# Changes to a minibinder against a staphylococcal recombinase

The binder covered a patch on a recombinase family protein from Staphylococcus, where a helix rich in methionine and leucine lay beside a loop with several polar residues. The binder was a 64-residue miniprotein that met this surface with two helices.

Target sequence, possibly a single domain: MAKIGYARVSTKEQNLSSQIEYLKSQGVQESLIFTDKGVSGTISPYERNGFKKLLQKARGGDVLVVYKLDRISRKYDDVQKVIRGLQDEGLSFEIGGLPNINTGNELMDKAMTDMLLSLLGY

Starting binder: QSALEKMRRFLRDSHKFIAEEARRRRERGDDPDDEREFILKHFQKLFKRMRKLNLRSQLREQNQ

In silico complex, binder last:
Amino acid sequence: MAKIGYARVSTKEQNLSSQIEYLKSQGVQESLIFTDKGVSGTISPYERNGFKKLLQKARGGDVLVVYKLDRISRKYDDVQKVIRGLQDEGLSFEIGGLPNINTGNELMDKAMTDMLLSLLGY
Amino acid sequence: QSALEKMRRFLRDSHKFIAEEARRRRERGDDPDDEREFILKHFQKLFKRMRKLNLRSQLREQNQ
């Protein structure tokens, strides 16, 4: 079980170092931080080189850590796909600014995650 | 019925309540940051209740 981190900036953003510092502060080892620089949040995460490398490294029981939800995507449909797909692989999430959902029941955790994303997406 | 089904029903009802109140706040012209704070505050309360209910269900199963 390891924490894996993801950081992403668009061409107009310059806070990649701050995101990396945040991930380290949350216990993510530098070798397990994956990045995409100059990539818009509207491009599918599955098409991003850094995120693809993260997917190849991730294993069941790992925790994905991101600075904010929009580092995954600016499209809520893409966020739902990523979260559902990684949950199906046995990963959990720690997302800055949001509660960490760990009720002790996998079905309930998925349901509460879906609820939170739905409430915040409108 | 089962404890899991009761928890799912409670979650559905809580989701409806939170969504409807957030919608009313938005239609009133409330600050979007206040809406987000309302959502997160009530979601956190719900999460604590669900975690507690799940722990009780697990303890009951162990004692059977």

All structures and outcomes here were computed, not measured, and real binding may differ.

The target's loop ran from Gly97 to Asn105 and its helix from Leu107 to Leu120; residues numbered 64 or lower below are the binder's. The binder's first helix lay along the target helix, while its second reached both helix and loop. Each mutant was compared with the parent sequence, the best design up to that point.

## M50I/R56E

In the binder's second helix, Met50 packed against the target's Met108 and Met112, while Arg56 had no lasting contact. Computed binding went up, and this mutant became the parent sequence. Ile50 kept both methionines and added Thr103, and Asn54 gained a hydrogen bond to the Gly104 backbone. Branched isoleucine may have fitted better where helix meets loop, though Glu56, still out of contact, could also have contributed.

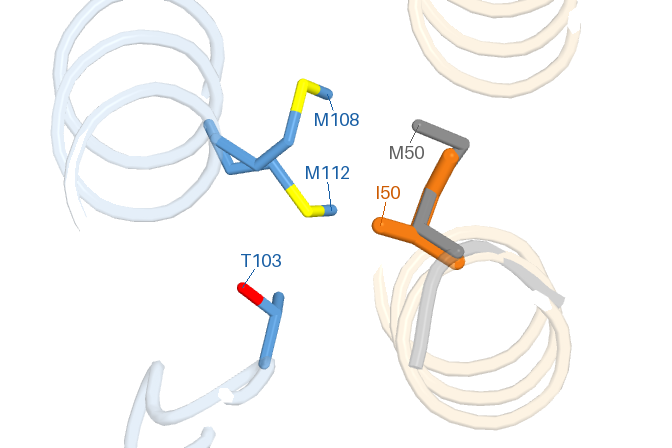
M50I near the target's Thr103, Met108 and Met112, with the old side chain gray, the new one orange and target residues blue. Throughout, dashed lines are the polar contacts of just the one model drawn; the text follows the consensus of the predictions, so the two can differ.

## R8Q/F47L

Arg8, in the first helix, rested on Met108; Phe47, in the second, covered Ile101, Asn102, Thr103 and Met112. Predicted binding rose, and both changes were carried forward. Gln8 only grazed the target, and Leu47 kept just the hydrophobic Ile101 and Met112. Arg51 gained hydrogen bonds to the Asn100 and Asn102 backbones and the Asn102 side chain, suggesting that removing the ring let it settle against the loop.

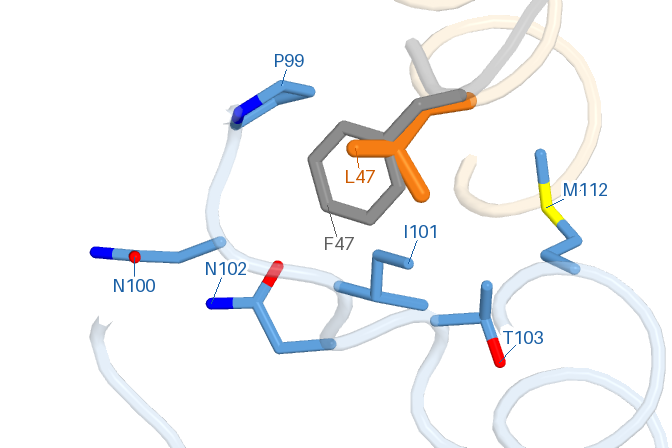
F47L beside the target's Pro99 to Thr103 and Met112.

## L4Y/L11V

In the first helix, Leu4 touched Leu107, and Leu11 lay across Met108, Ala111, Met112 and Met115. Computed binding went down. Tyr4 scarcely reached Leu107 and Val11 lost Ala111, while Arg51's packing on Thr103 and Asn54's bond to Gly104 disappeared. Valine may have been too short to fill leucine's place.

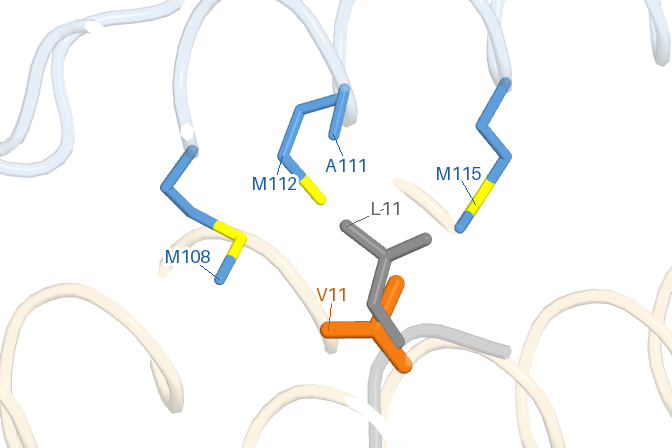
L11V with the target's Met108, Ala111, Met112 and Met115.

## R36Q/L40F

Arg36 and Leu40, in the second helix, both brushed Gly97, Leu98 and Leu120, with Leu40 also near Pro99 and Leu116. The pair lowered predicted binding. Phe40 packed against Leu98, Leu116 and Leu120, whereas Gln36 only skimmed Leu120. The contacts did not explain the decline, but added hydrophobic packing evidently did not guarantee a gain.

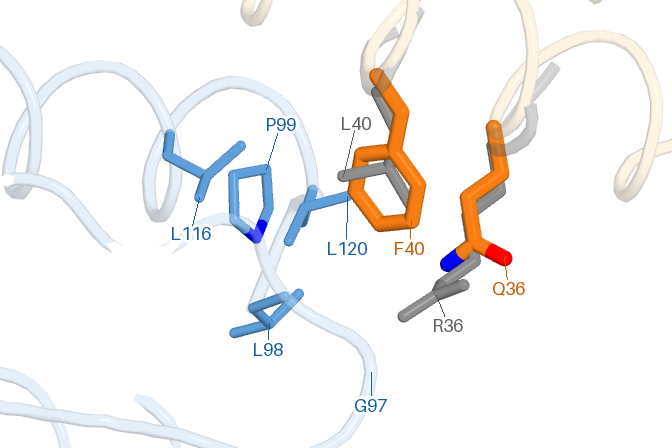
L40F and R36Q near the target's Gly97, Leu98, Pro99, Leu116 and Leu120.

## M7I/H15E

Along the first helix, Met7 contacted Met108, and His15 lay against Met115 and Leu119. Computed binding fell. Both replacements kept those partners, and Glu15 added a hydrogen bond to Ser118, but Leu11 lost Ala111. The new bond may not have repaid the cost of placing a carboxylate against hydrophobic residues, or Ile7 may have disturbed nearby packing.

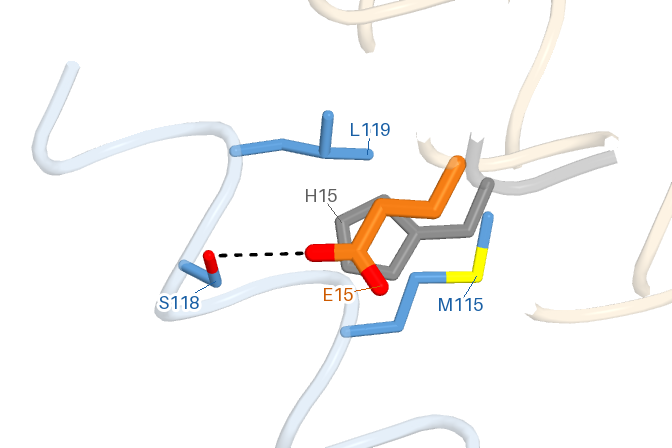
H15E beside the target's Met115, Ser118 and Leu119.

## L11V/I50L/N54Q

Leu11 spanned the target helix, Ile50 bridged Thr103, Met108 and Met112, and Asn54 hydrogen-bonded to the Thr103 and Gly104 backbones. Modelled binding went down. Val11 retained only Met112, Leu50 lost Thr103, and Gln54 merely brushed the loop; Met7 and Arg51 lost contacts too. Glutamine's extra carbon probably misplaced the amide, although any of the three changes could have been responsible.

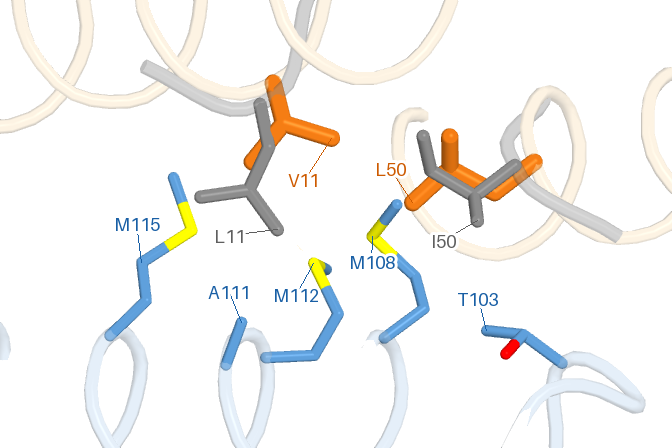
L11V and I50L with the target's Thr103, Met108, Ala111, Met112 and Met115.

## L11I/A19E/L40M

Leu11 sat among the target's methionines, Ala19 grazed Leu119, and Leu40 lay loosely near Leu116, Leu120 and the start of the loop. Computed binding stayed about level, and the parent sequence was kept. Ile11 touched only Met112, which Ile50 lost, while Glu19 remained peripheral. Met40 packed on Leu116 and Leu120, and Gln8 on Met108, so gains may have offset losses.

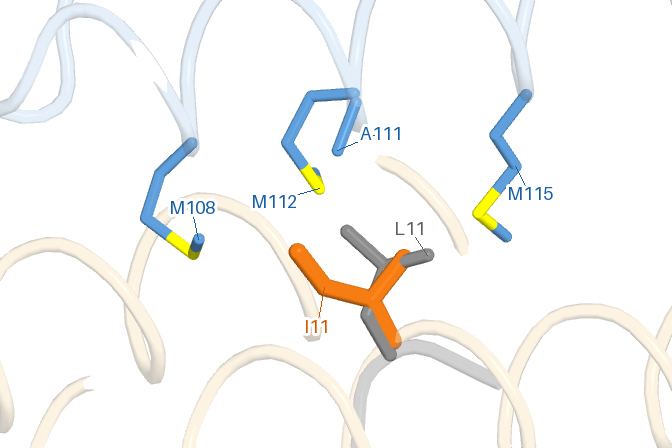
L11I against the target's Met108, Ala111, Met112 and Met115.

## F43L/L47H

Phe43, in the second helix, reached Pro99 and Ile101 in the loop and Met112, Met115 and Leu116 in the target helix. Leu47 shared Ile101 and Met112. Predicted binding dropped sharply. Leu43 touched only Met115, Leu116 and Leu119, while His47 hydrogen-bonded to the Asn100 and Asn102 backbones, and Arg51 lost its bond to Asn100. Positions 11, 43, 47 and 50 all lost Met112, suggesting that polar bonds could not replace this hydrophobic cluster.

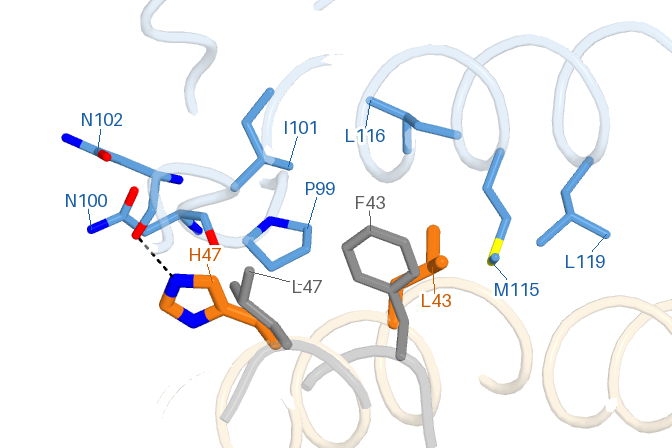
F43L and L47H with the target's Pro99 to Asn102, Met115, Leu116 and Leu119.

## L11F/H15S

Leu11 covered the middle of the target helix, and His15 continued along it over Met115 and Leu119. Computed binding went down. Phe11 kept all of leucine's partners and Ser15 kept only Met115, while Ile18 picked up Met115 and Gln44 picked up Pro99. The ring may have been too bulky or serine too small; the contacts alone did not settle it.

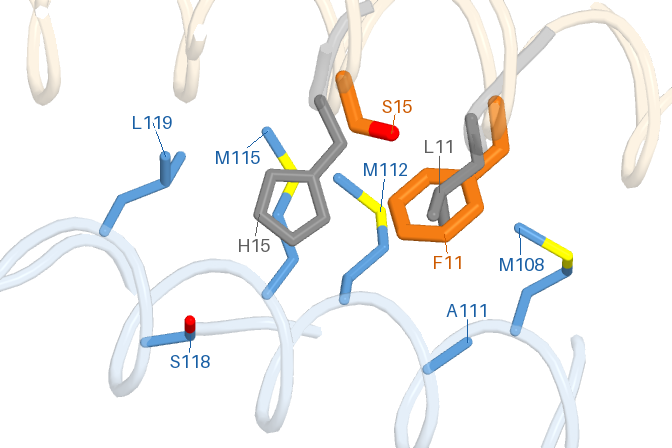
L11F and H15S along the target's Met108, Ala111, Met112, Met115, Ser118 and Leu119.

## M7H/L40H/R51N

Met7 packed on Met108, Leu40 skirted a largely hydrophobic patch, and Arg51 hydrogen-bonded to Asn100 and Asn102. Predicted binding fell steeply. The mutant could not be placed reliably on the target, so its contacts were unknown. Plausibly, asparagine was too short to replace arginine, and the polar histidines suited their surroundings poorly.

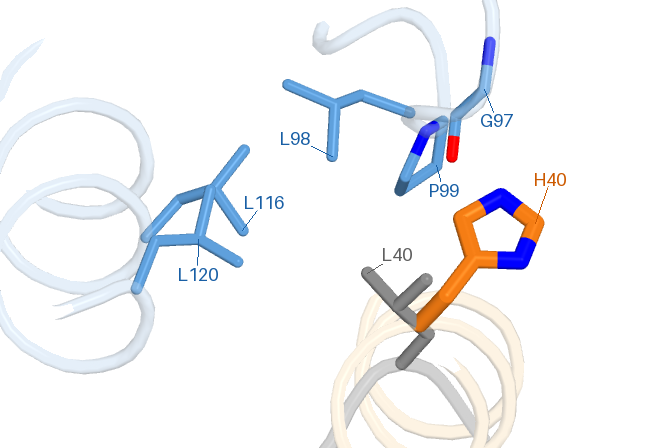
L40H near the target's Gly97, Leu98, Pro99, Leu116 and Leu120.

## L4Y/M7F

Early in the first helix, Leu4 contacted Leu107 and Met7 contacted Met108. Computed binding hardly moved, so neither change was kept. Tyr4 shifted to Met108, and Phe7 spread over Met108, Ala111 and Met112. Leu11 and Ile50 lost Met108, and Arg51 lost Thr103, so the rings seemed largely to take over surface that was already covered.

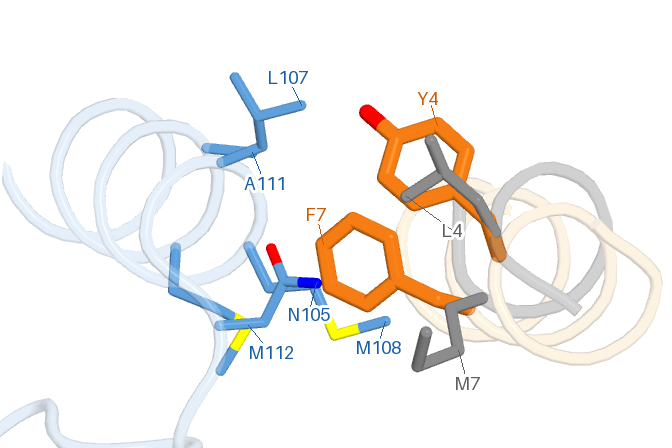
M7F and L4Y near the target's Asn105, Leu107, Met108, Ala111 and Met112.

## H15K/A22S/L46V

His15 touched Met115 and Leu119, Ala22 had no persistent partner, and Leu46, in the second helix, packed on Met112 and Met115. Computed binding went up, making this the new parent sequence. Lys15 kept only Met115, Val46 kept only Met112, and Ser22 remained out of contact, but Asn54 gained a hydrogen bond to Asn105. The binder may have settled better against the loop, though no single change could be credited.

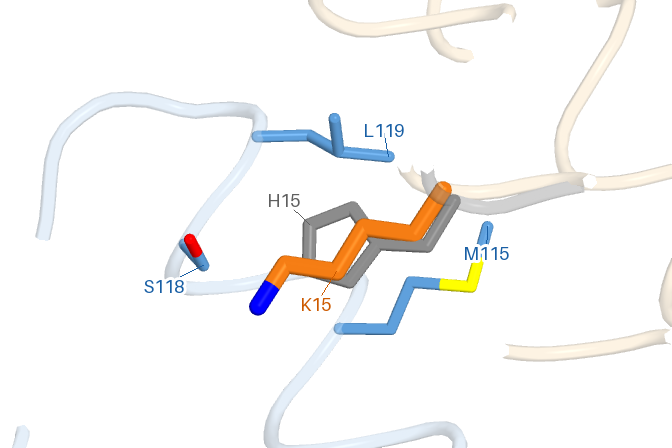
H15K beside the target's Met115, Ser118 and Leu119.

## M7A/F43L

Met7 lay on Met108, and Phe43 bridged the target's loop and helix. The result was a large fall in predicted binding. Ala7 scarcely reached Met108, and Leu43 held only Met115 and Leu116; Ile50 lost Met112 and Asn54 lost Asn105. Both mutants containing F43L fared much worse, suggesting that the ring was needed to span the site, although it was never changed alone.

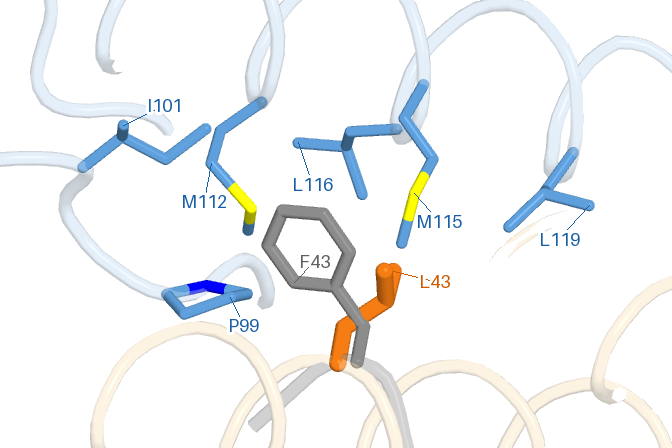
F43L with the target's Pro99, Ile101, Met112, Met115, Leu116 and Leu119.

## Q44R/Q62A

Gln44 rested against Pro99, while Gln62, near the binder's C-terminus, had no regular contact. Computed binding was essentially unchanged, and the parent sequence stayed. Arg44 still packed on Pro99, and Ala62 found no partner. The carbon chain of either glutamine or arginine could apparently serve against the proline.

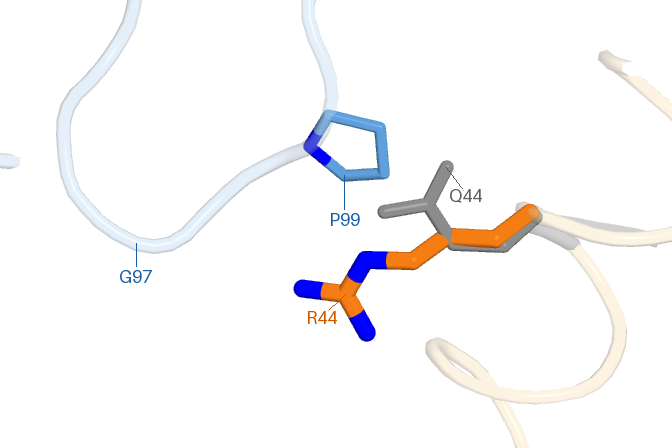
Q44R near the target's Gly97 and Pro99.

## D33A/N63A

Asp33 and Asn63, toward opposite ends of the second helix, had no sustained contact with the target. Predicted binding held steady, and the changes were not retained. Neither alanine gained a contact, consistent with both positions lying outside the interface.

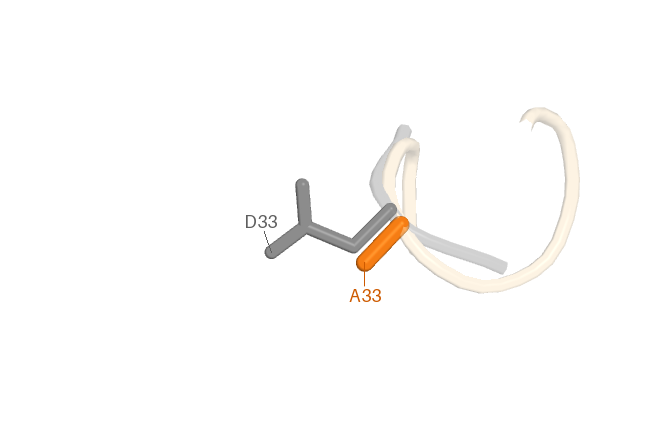
D33A, with no target residue close enough to be drawn.

## L11Y/Q44Y/V46I

In this parent sequence, Leu11 packed on Ala111, Met112 and Met115, Gln44 on Pro99, and Val46 on Met112. Computed binding went far down. Tyr11 kept its partners and hydrogen-bonded to the Ala111 backbone, Tyr44 only grazed Pro99, and Ile46 kept Met112. However, Leu4, Met7 and Ile50 lost Leu107, Met108 and Met112 respectively, as though the added bulk had wedged the surfaces apart.

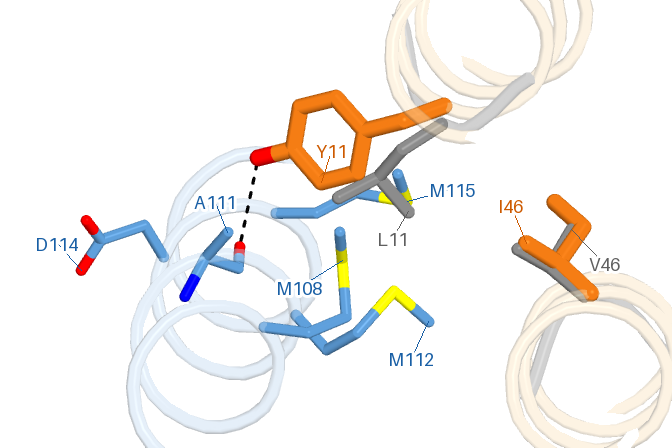
L11Y and V46I with the target's Met108, Ala111, Met112, Asp114 and Met115.

## R36G/I39R

Arg36 lightly touched Gly97, Leu98 and Leu120, and Ile39, a helical turn away, packed on Leu119. Modelled binding declined greatly. Gly36 made no lasting contact, and although Arg39 packed on Leu119 and hydrogen-bonded to its backbone, Ile50 lost Met112 and Asn54 lost Asn105. Flexible glycine may have weakened the binder's helix, and charged arginine may have fitted poorly in isoleucine's place.

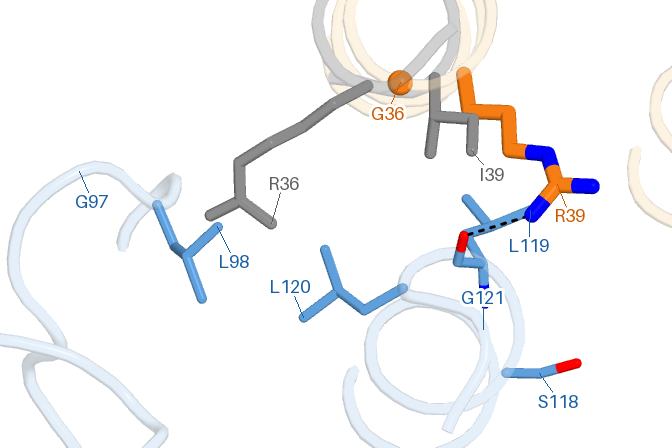
I39R and R36G near the target's Gly97, Leu98, Ser118, Leu119 and Leu120.

## L11M/L47T

Leu11 contacted Ala111, Met112 and Met115, and Leu47 contacted Ile101 and Met112. Computed binding went down. Met11 exchanged Met115 for Met108, which Leu4 also reached. Thr47 only skimmed its neighbors, and Arg51 lost its bond to the Asn100 backbone. Threonine was probably too small and polar to maintain leucine's packing.

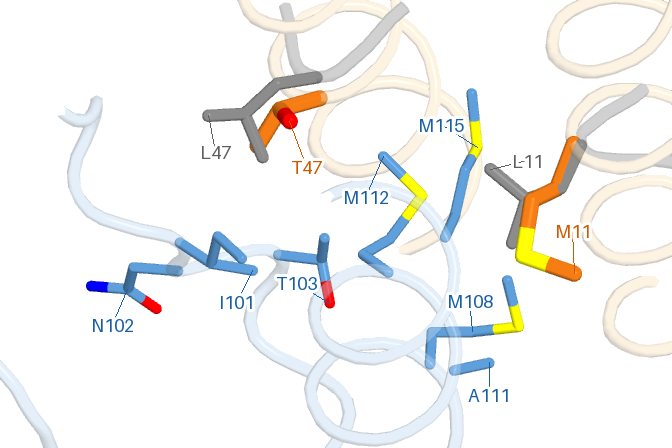
L11M and L47T with the target's Ile101 to Thr103, Met108, Ala111, Met112 and Met115.

## The final design

The best design combined R8Q/H15K/A22S/L46V/F47L/M50I/R56E. Its predicted binding was far above that of the starting binder, and its interface was modelled with confidence.

Final binder: QSALEKMQRFLRDSKKFIAEESRRRRERGDDPDDEREFILKHFQKVLKRIRKLNLESQLREQNQ

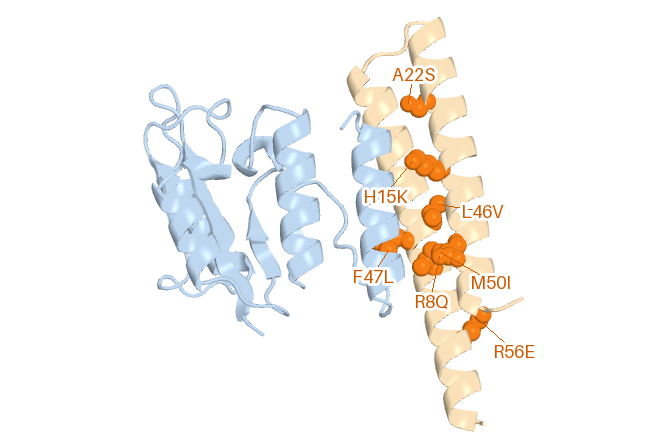
The final complex, with the target pale blue, the binder pale orange and side chains that differ from the start as orange spheres.

## What this target wants from a binder

The predictions favored a closely fitted hydrophobic cluster around the target's Met112, formed by the binder's Leu11, Phe43, Val46, Leu47 and Ile50. Position 43 appeared to need an aromatic ring joining loop and helix, whereas medium aliphatic side chains suited 47 and 50. No mutant that replaced Leu11 improved on its parent sequence. Around this center, Leu4 and Met7 covered the target's Leu107 and Met108, Lys15 lay on Met115, and Ile18 and Ile39 covered Leu119.

At the target's loop, the predictions favored polar side chains with the appropriate reach: Arg51 for Asn100 and Asn102, and Asn54 for Thr103, Gly104 and Asn105. Each of the three improvements brought new hydrogen bonds from one of these two residues, without either being changed itself. Binder positions 33, 62 and 63 seemed to matter little.

Since changes always came in groups, individual assignments remained inferences. With that caution, the predictions argued against shrinking Phe43, crowding position 11, shortening Arg51 or putting glycine in the second helix. They also disfavored trading hydrophobic fit for a hydrogen bond: the mutants carrying His47, Tyr11 or Arg39 each made new bonds, yet fell far in computed binding.